# Mutating a nanobody against gamma-soluble NSF attachment protein

The target was gamma-soluble NSF attachment protein.

Target sequence: MAAQKINEGLEHLAKAEKYLKTGFLKWKPDYDSAASEYGKAAVAFKNAKQFEQAKDACLREAVAHENNRALFHAAKAYEQAGMMLKVSNTVSKWLWRYSELANS

Starting nanobody, numbered sequentially along the chain: QVQLVESGGALVQPGGSLRLSCAASGFTISGSLLRWYRQAPGKEREWVAGMLSGRHFISYEDSVKGRFTISRDDARNTVYLQMNSLKPEDTAVYYCNVEDDDDYWGQGTQVTVSS

Structure prediction before any mutation:
């Protein structure tokens, strides 16, 4: 279940990068579709409790929204990235610290 | 013509190590989603590890985390799976998967962990 969500997150990241590719028939990135896929990746990683990866996906979503001139959505995505970092760093760090002190 | 060829599967004792290789031809693995799956007898194929080519996203199924390492060599156009501290429950046919516009699979390589 967690493994399936992690694999889904990777698939969404790959789709986002495909939308950002340019080439012979596509001269500019599809930032809107890329932002959507990065957002789906962030949700998948969050549901699998992979908060560092969820944070990175949110940051990539925010940059895609900025490139698409969707500044409100970019701001929301940056906010979500901050929430992912805060949960992963603060809670895990303090729980580890208290566990070490209580059990040593 | 696109082809993925796995190699390195063997019979090994518990606690042993193996390195699987997946050589790609007919396309470049750069920019692709690179994955390993496995299928034990009588079970569904399950995802084991994945990495997004050209990025730092690397992830593992919980039962192999810390024991298995996915990697790649772009110059050799090859994906690897280093398997350490092998257990009998790791016995399976291991498949390489590369996803780009199309979904490519290798033929599989047998890994057997037994005393």
């Amino acid at each position: 279940m967690a493994a399936q969500k992690i694999n889904e997150g990777l698939e969404h990241l790959a789709k986002a990068e495909k939308y950002l590719k340019t080439g012979f028939l596509k001269w500019k990135p599809d930032y809107d579709s890329a932002a959507s896929e990065y957002g789906k990746a962030a949700v998948a990683f969050k549901n699998a409790k992979q908060f560092e990866q969820a944070k990175d996906a949110c940051l990539r979503e925010a940059v895609a929204h900025e490139n698409n001139r969707a500044l409100f959505h970019a701001a929301k995505a940056y906010e979500q990235a901050g929430m992912m970092l805060k949960v992963s760093n603060t809670v895990s760090k303090w729980l580890w610290r208290y566990s070490e002190l209580a059990n040593s | 013509q696109v082809q993925l060829v796995e190699s390195g599967g063997a019979l090994v004792q518990p606690g042993g190590s193996l390195r699987l290789s997946c050589a790609a031809s007919g396309f470049t693995i750069s920019g692709s989603l690179l994955r390993w799956y496995r299928q034990a007898p009588g079970k569904e194929r399950e995802w084991v590890a994945g990495m997004l080519s050209g990025r730092h996203f690397i992830s593992y199924e919980d039962s192999v985390k810390g024991r298995f390492t996915i990697s790649r060599d772009d110059a050799r156009n090859t994906v690897y799976l280093q398997m350490n501290s092998l257990k009998p429950e790791d016995t399976a046919v291991y498949y390489c998967n590369v996803e780009d516009d199309d979904d490519y699979w290798g033929q599989g390589t047998q890994v057997t962990v037994s005393s």

All structures and binding effects described here were computed predictions, not measurements.

## 1. E99L

E99L, in CDR3, came out ahead of the starting design in the prediction. The original glutamate sat close to the target's E11, putting negative charges side by side. Leucine rested against E11 instead, probably replacing repulsion with useful packing, and the binder's neighboring D100 gained a salt bridge to target K18. This mutant became the current lead.

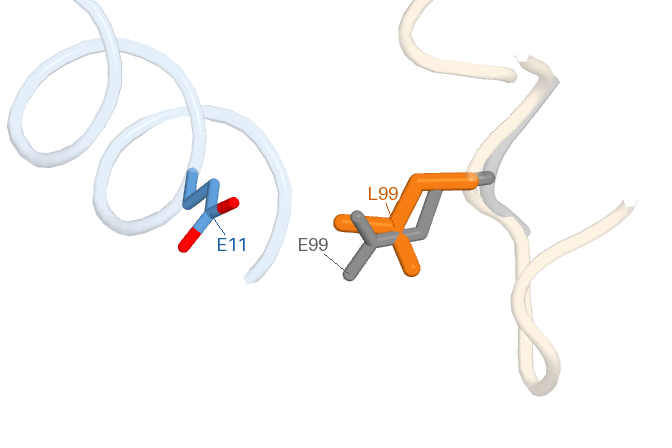
E99L beside target E11, with the old side chain in gray, the new one in orange and the target in blue. Here and below, any dashes link polar atoms that lie close in one sampled model; some don't hold up in repeat predictions, and the text doesn't count them.

## 2. G31Y and L52Y

Pairing G31Y in CDR1 with L52Y in CDR2 brought a large predicted loss. Y31 reached the target's K21, while Y52 kept the leucine's contacts with target A14 and E17 but lost L13. The ring may have been too bulky to settle against that helix, though neither mutation was tested alone.

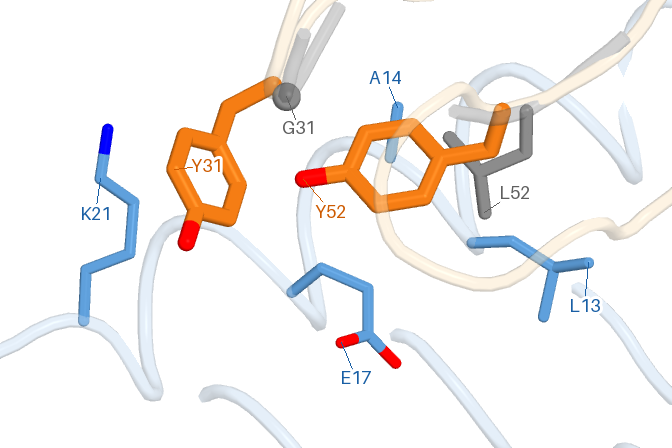
L52Y and G31Y with target L13, A14, E17 and K21.

## 3. L34G, L52V, G54S and H56I

With L34G in CDR1 and L52V, G54S and H56I in CDR2, predicted affinity increased. S54 hydrogen-bonded to the target's E17 through both backbone and side chain, a hydroxyl being a natural partner for a carboxylate. I56 lay against target R60, which histidine had only grazed. The smaller V52 kept target L13 and E17 but gave up A14, and position 34 made no lasting contact either way. The credit could not be divided, and all four mutations were carried forward.

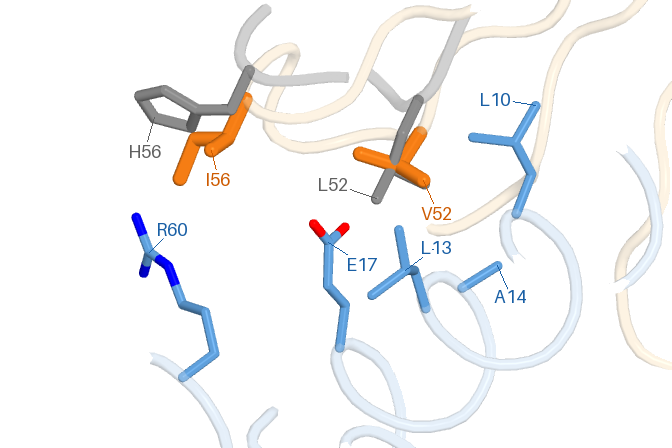
L52V and H56I with target L10, L13, A14, E17 and R60.

## 4. I56Y, I58A, S59W and D100Y

This mutant, with I56Y, I58A and S59W in CDR2 and D100Y in CDR3, ranked far worse than the current lead. It could not be placed reliably on the target. The replaced residues had supplied packing on target R60 and L10, hydrogen bonds to Q53 and a salt bridge to K18. Large aromatic rings may not have fitted those roles.

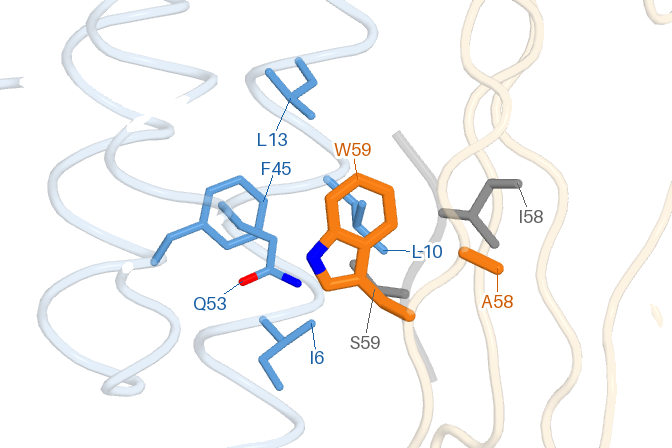
S59W and I58A with target I6, L10, L13, F45 and Q53.

## 5. R35Y and V52L

The predicted effect of R35Y in CDR1 with V52L in CDR2 was strongly negative, and no dependable binding arrangement emerged. R35 had hydrogen-bonded to the target's N7 and formed a salt bridge with E11, which neutral tyrosine could not reproduce. Since earlier designs had accommodated leucine at 52, losing the arginine was the likelier cause.

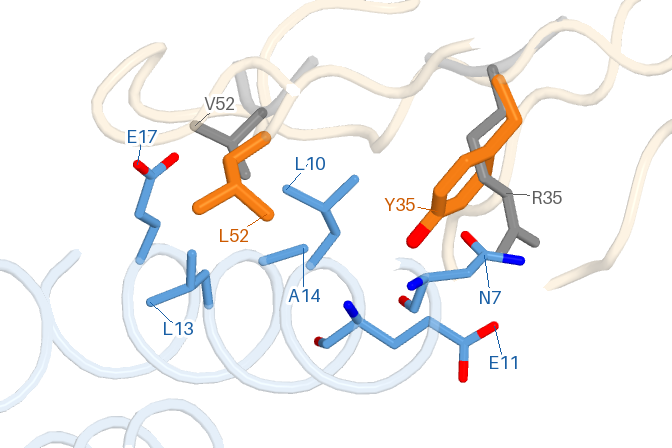
V52L and R35Y laid onto the earlier design's pose, near target N7, E11, L13 and E17.

## 6. G31E

G31E in CDR1 left the ranking essentially unchanged. Where glycine had made no steady contact, glutamate formed a salt bridge with the target's K21. The binder's L33 and S53 also picked up target A14 and E17, respectively. K21 sat in a loop, where a charge pair may barely repay the cost of shedding water and losing mobility. The mutation was not kept.

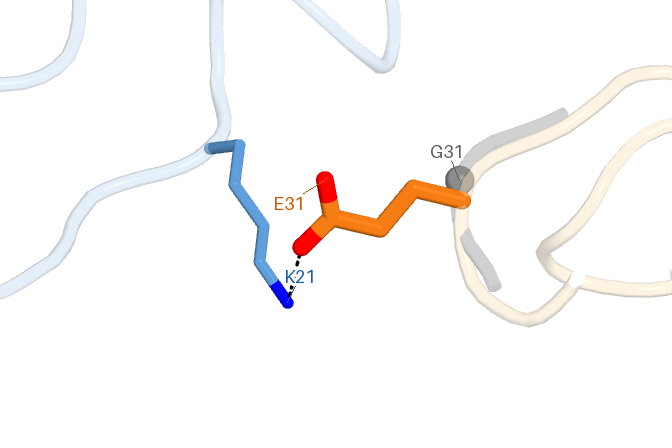
G31E beside target K21.

## 7. G50S and S53R

Together, the CDR2 mutations G50S and S53R came out far behind in the prediction. S50 gained a hydrogen bond to the target's N7, and R53 a backbone hydrogen bond to E17. However, the binder's framework residue Y37 lost its own bond to N7, while W47 and S59 came off target L10. Serine may have crowded a spot where glycine left room for its neighbors.

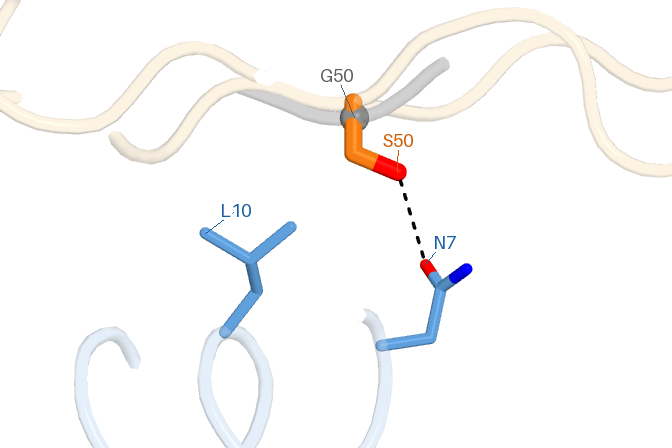
G50S with target N7 and L10.

## 8. S54G, I56V, I58L and L99G

Predicted affinity decreased sharply with S54G, I56V and I58L in CDR2 plus L99G in CDR3. The modelled complex was too uncertain to read. The glycines removed the hydroxyl that had bonded to target E17 and the side chain that had covered E11, plausibly costing more than the conservative swaps beside target R60 and Q53.

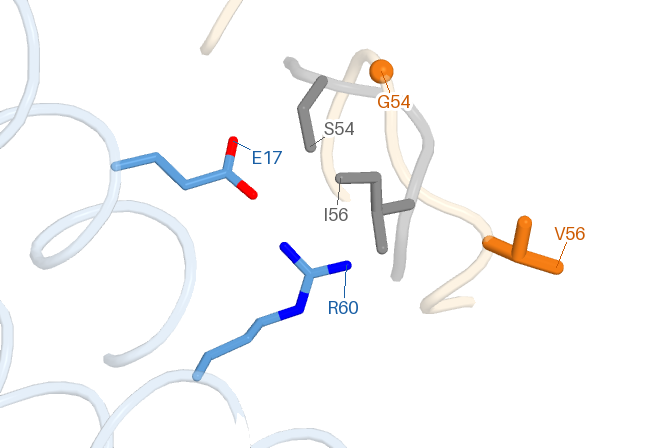
I56V and S54G with target E17 and R60.

## 9. L33R

On its own, L33R in CDR1 caused a large predicted loss. Leucine had nestled against the target's L10 and E11, and the mutant found no convincing placement. Despite the nearby negative charge of E11, this spot appeared to need a compact hydrophobic side chain.

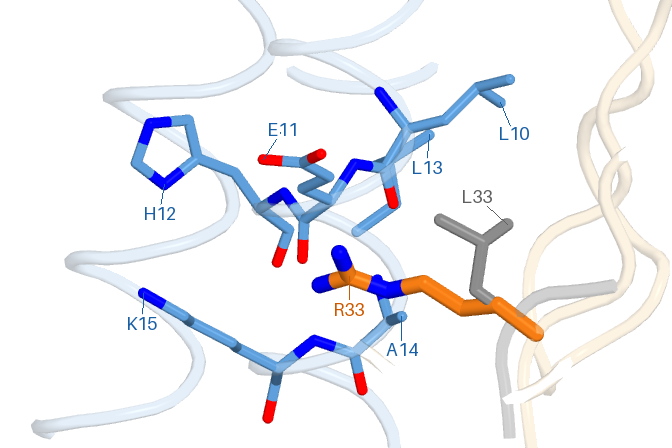
L33R laid onto the earlier design's pose, with target residues L10 through K15.

## 10. R35L

R35L, also in CDR1, ranked far worse. Leucine could provide neither the hydrogen bond to target N7 nor the salt bridge to E11, and the prediction gave no trustworthy complex. In line with the earlier tyrosine mutant, this suggested that arginine's charge and reach mattered here.

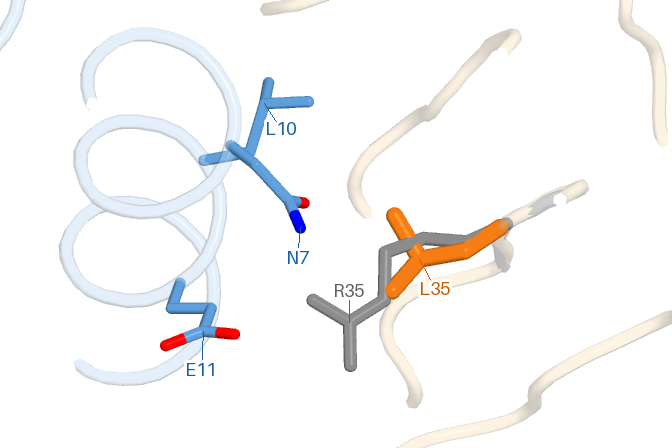
R35L superimposed on the earlier design's pose, with target N7, L10 and E11.

## 11. G31N, L33I, G50S and I56L

Combining G31N and L33I in CDR1 with G50S and I56L in CDR2 had a strongly negative predicted effect. Locally the changes looked mild: N31 touched target K21, I33 added A14 to its contacts, and L56 stayed on R60. But S50 again bonded to target N7, while the binder's Y37 lost N7 and W47 lost L10. That repeated pattern cast suspicion on G50S without isolating it.

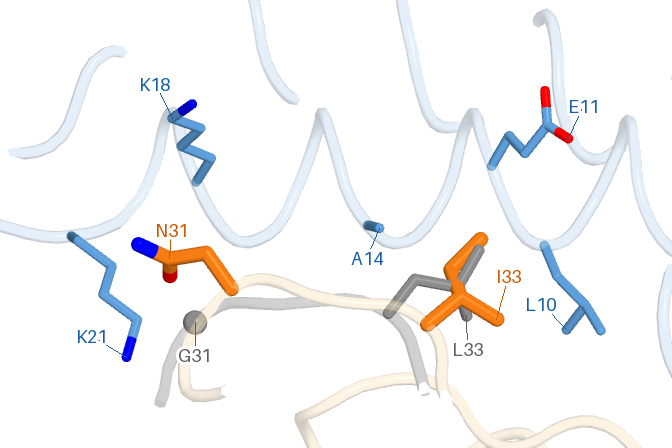
L33I and G31N with target L10, E11, A14, K18 and K21.

## 12. S53A and D103S

S53A in CDR2 and D103S in CDR3 delivered a predicted gain. Serine at 53 had only brushed the target's E17, whereas alanine made a backbone hydrogen bond to it, and the binder's L33 extended its packing to target A14. Position 103 had no steady contact before or after. Alanine may have helped seat the loop, although an indirect effect of D103S remained possible. Both mutations joined the current lead.

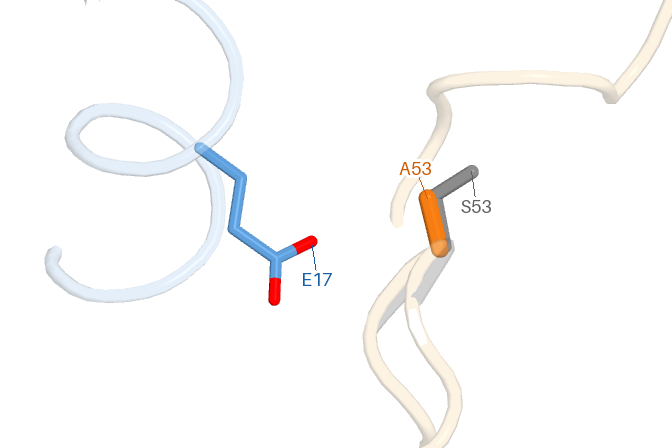
S53A beside target E17.

## 13. S54G and F57W

The CDR2 pair S54G and F57W fell far behind the current lead in the prediction. Tryptophan kept phenylalanine's contacts with target L13, D56 and R60 and added Q53 and A57. Meanwhile, G54 lost the hydrogen bonds to target E17, and the binder's V52 shifted from E17 to L10 and A14. The broader aromatic contact apparently did not make up for the looser hold on E17.

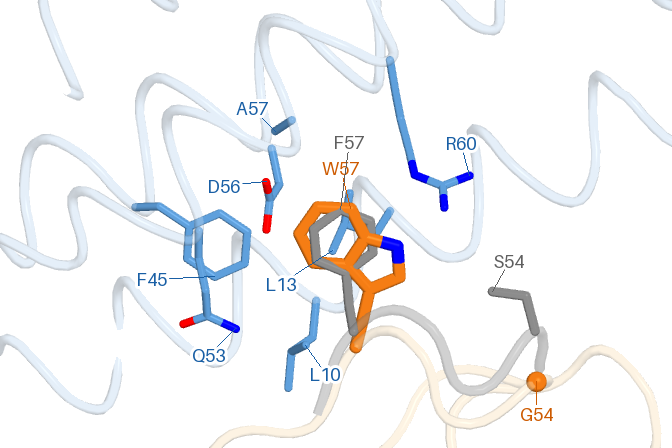
F57W and S54G with target residues including L13, Q53, D56, A57 and R60.

## 14. L33F, S54Q, F57K and L99I

Spread across the three CDRs, L33F, S54Q, F57K and L99I produced a steep decrease in predicted affinity. Without a reliable structure, the cause stayed uncertain. Lysine would have put a positive charge near target L13 and R60 in place of a ring, and the larger residues at 33 and 54 may have crowded the target helix.

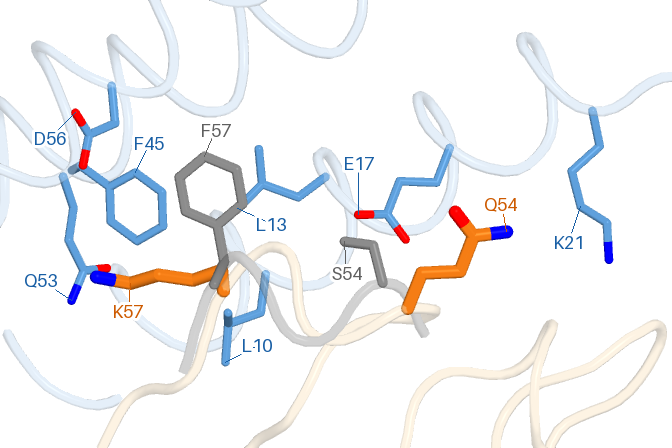
F57K and S54Q laid onto the earlier design's pose, near target L13, E17, Q53 and D56.

## 15. S54N

The single CDR2 mutation S54N ranked far worse. Asparagine still touched and hydrogen-bonded to the target's E17, but the backbone bond disappeared, and the binder's I56 lost its packing on target R60. Polarity alone seemed insufficient: serine's small size probably let the backbone approach E17 as well.

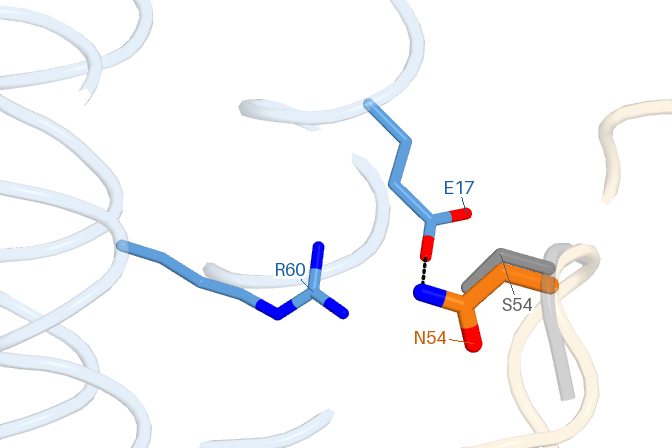
S54N with target E17 and R60.

## 16. A53Y and S54G

A large predicted loss followed A53Y and S54G in CDR2. Both positions had hydrogen-bonded to the target's E17, and now neither held a steady contact. The binder's V52 also left E17, and F57 lost target D56, suggesting that the disturbance spread along the loop.

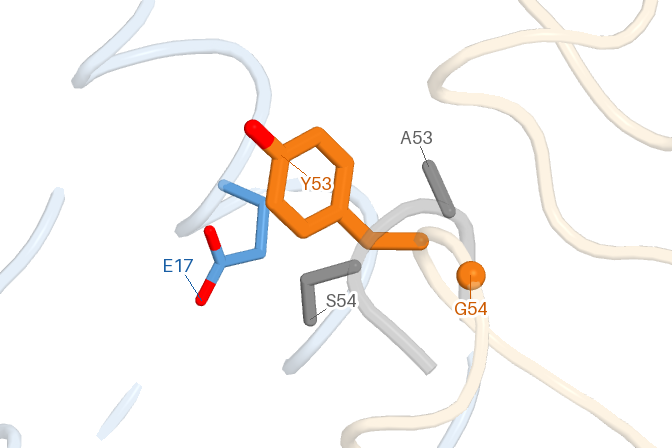
S54G and A53Y beside target E17.

## 17. S30R, A53S, S54G and D100E

With S30R in CDR1, A53S and S54G in CDR2, and D100E in CDR3, the mutant came out far behind in the prediction. Positions 30 and 100 only skimmed the target before and after. The clearer change was at target E17, which lost its hydrogen bonds to binder positions 53 and 54 and its packing with V52. A backbone bond gained between the binder's I58 and target Q53 apparently could not compensate.

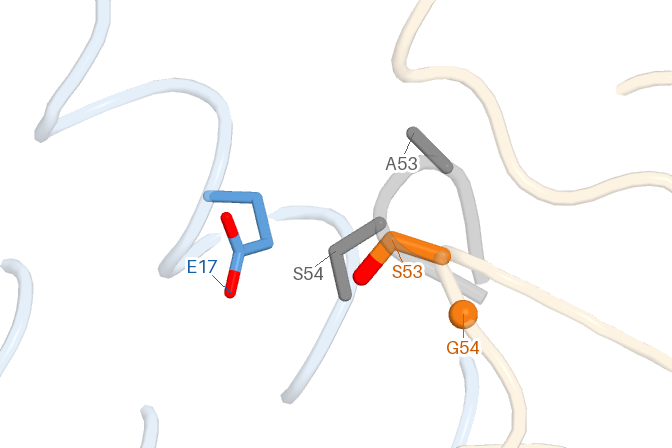
S54G and A53S near target E17, with the old binder laid onto the new pose.

## 18. L33M, V52D, S54Y and F57D

The predicted effect of L33M in CDR1 with V52D, S54Y and F57D in CDR2 was heavily negative. No credible binding geometry emerged. The aspartates would have faced the target's acidic E17 and D56, likely exchanging packing for repulsion, while tyrosine replaced the small serine that had bonded to E17.

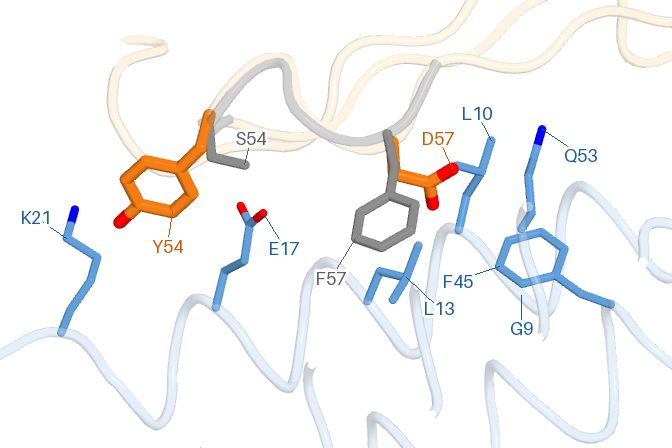
F57D and S54Y laid onto the earlier design's pose, near target L10, L13, E17 and Q53.

## The final design

The best design was mutant 12, which carried L34G, L52V, S53A, G54S, H56I, E99L and D103S. It ranked far better than the starting nanobody, and its interface was predicted with confidence.

Final sequence: QVQLVESGGALVQPGGSLRLSCAASGFTISGSLGRWYRQAPGKEREWVAGMVASRIFISYEDSVKGRFTISRDDARNTVYLQMNSLKPEDTAVYYCNVLDDDSYWGQGTQVTVSS

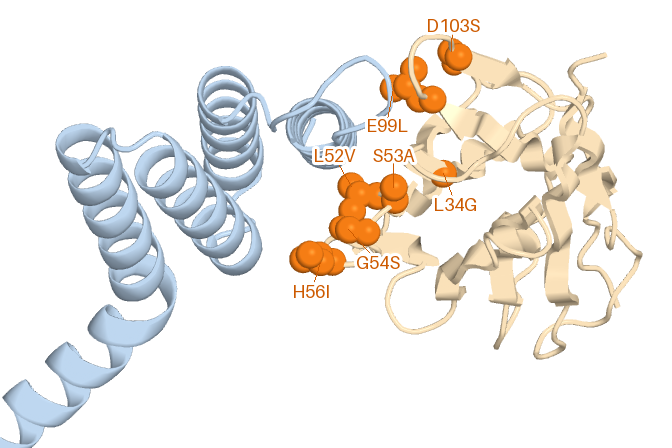
The whole final complex, with the target in pale blue, the binder in pale orange and the side chains that differ from the start as orange spheres.

## What this target wants from a binder

The predictions favored a binder that combined hydrophobic packing along the target helix around L10, L13 and A14 with well-matched partners for the nearby polar residues. Target E17 was best served by small CDR2 residues: V52 for packing, A53 for a backbone hydrogen bond, and S54 for bonds through both backbone and hydroxyl. Target E11 suited a positive R35 and a nonpolar L99, while K18 paired with the binder's acidic D101.

Around these, the favored design placed an aliphatic L33 on target L10 and A14, an aromatic F57 across L13, D56 and R60, and a hydrophobic I56 against R60. Its R35 and framework Y37 and W47 hydrogen-bonded to target N7, and the small, polar S59 bonded to target Q53.

The predictions argued most directly against replacing the binder's R35 or S54, putting arginine at 33, or leaving a negative charge at 99. Combined mutants also cautioned against serine in place of G50, bulky residues at 52 and 53, and charges at 57. Extra contacts did not guarantee a predicted gain, and mutants that added them while disturbing the existing bonds to target N7 or E17 ranked far worse.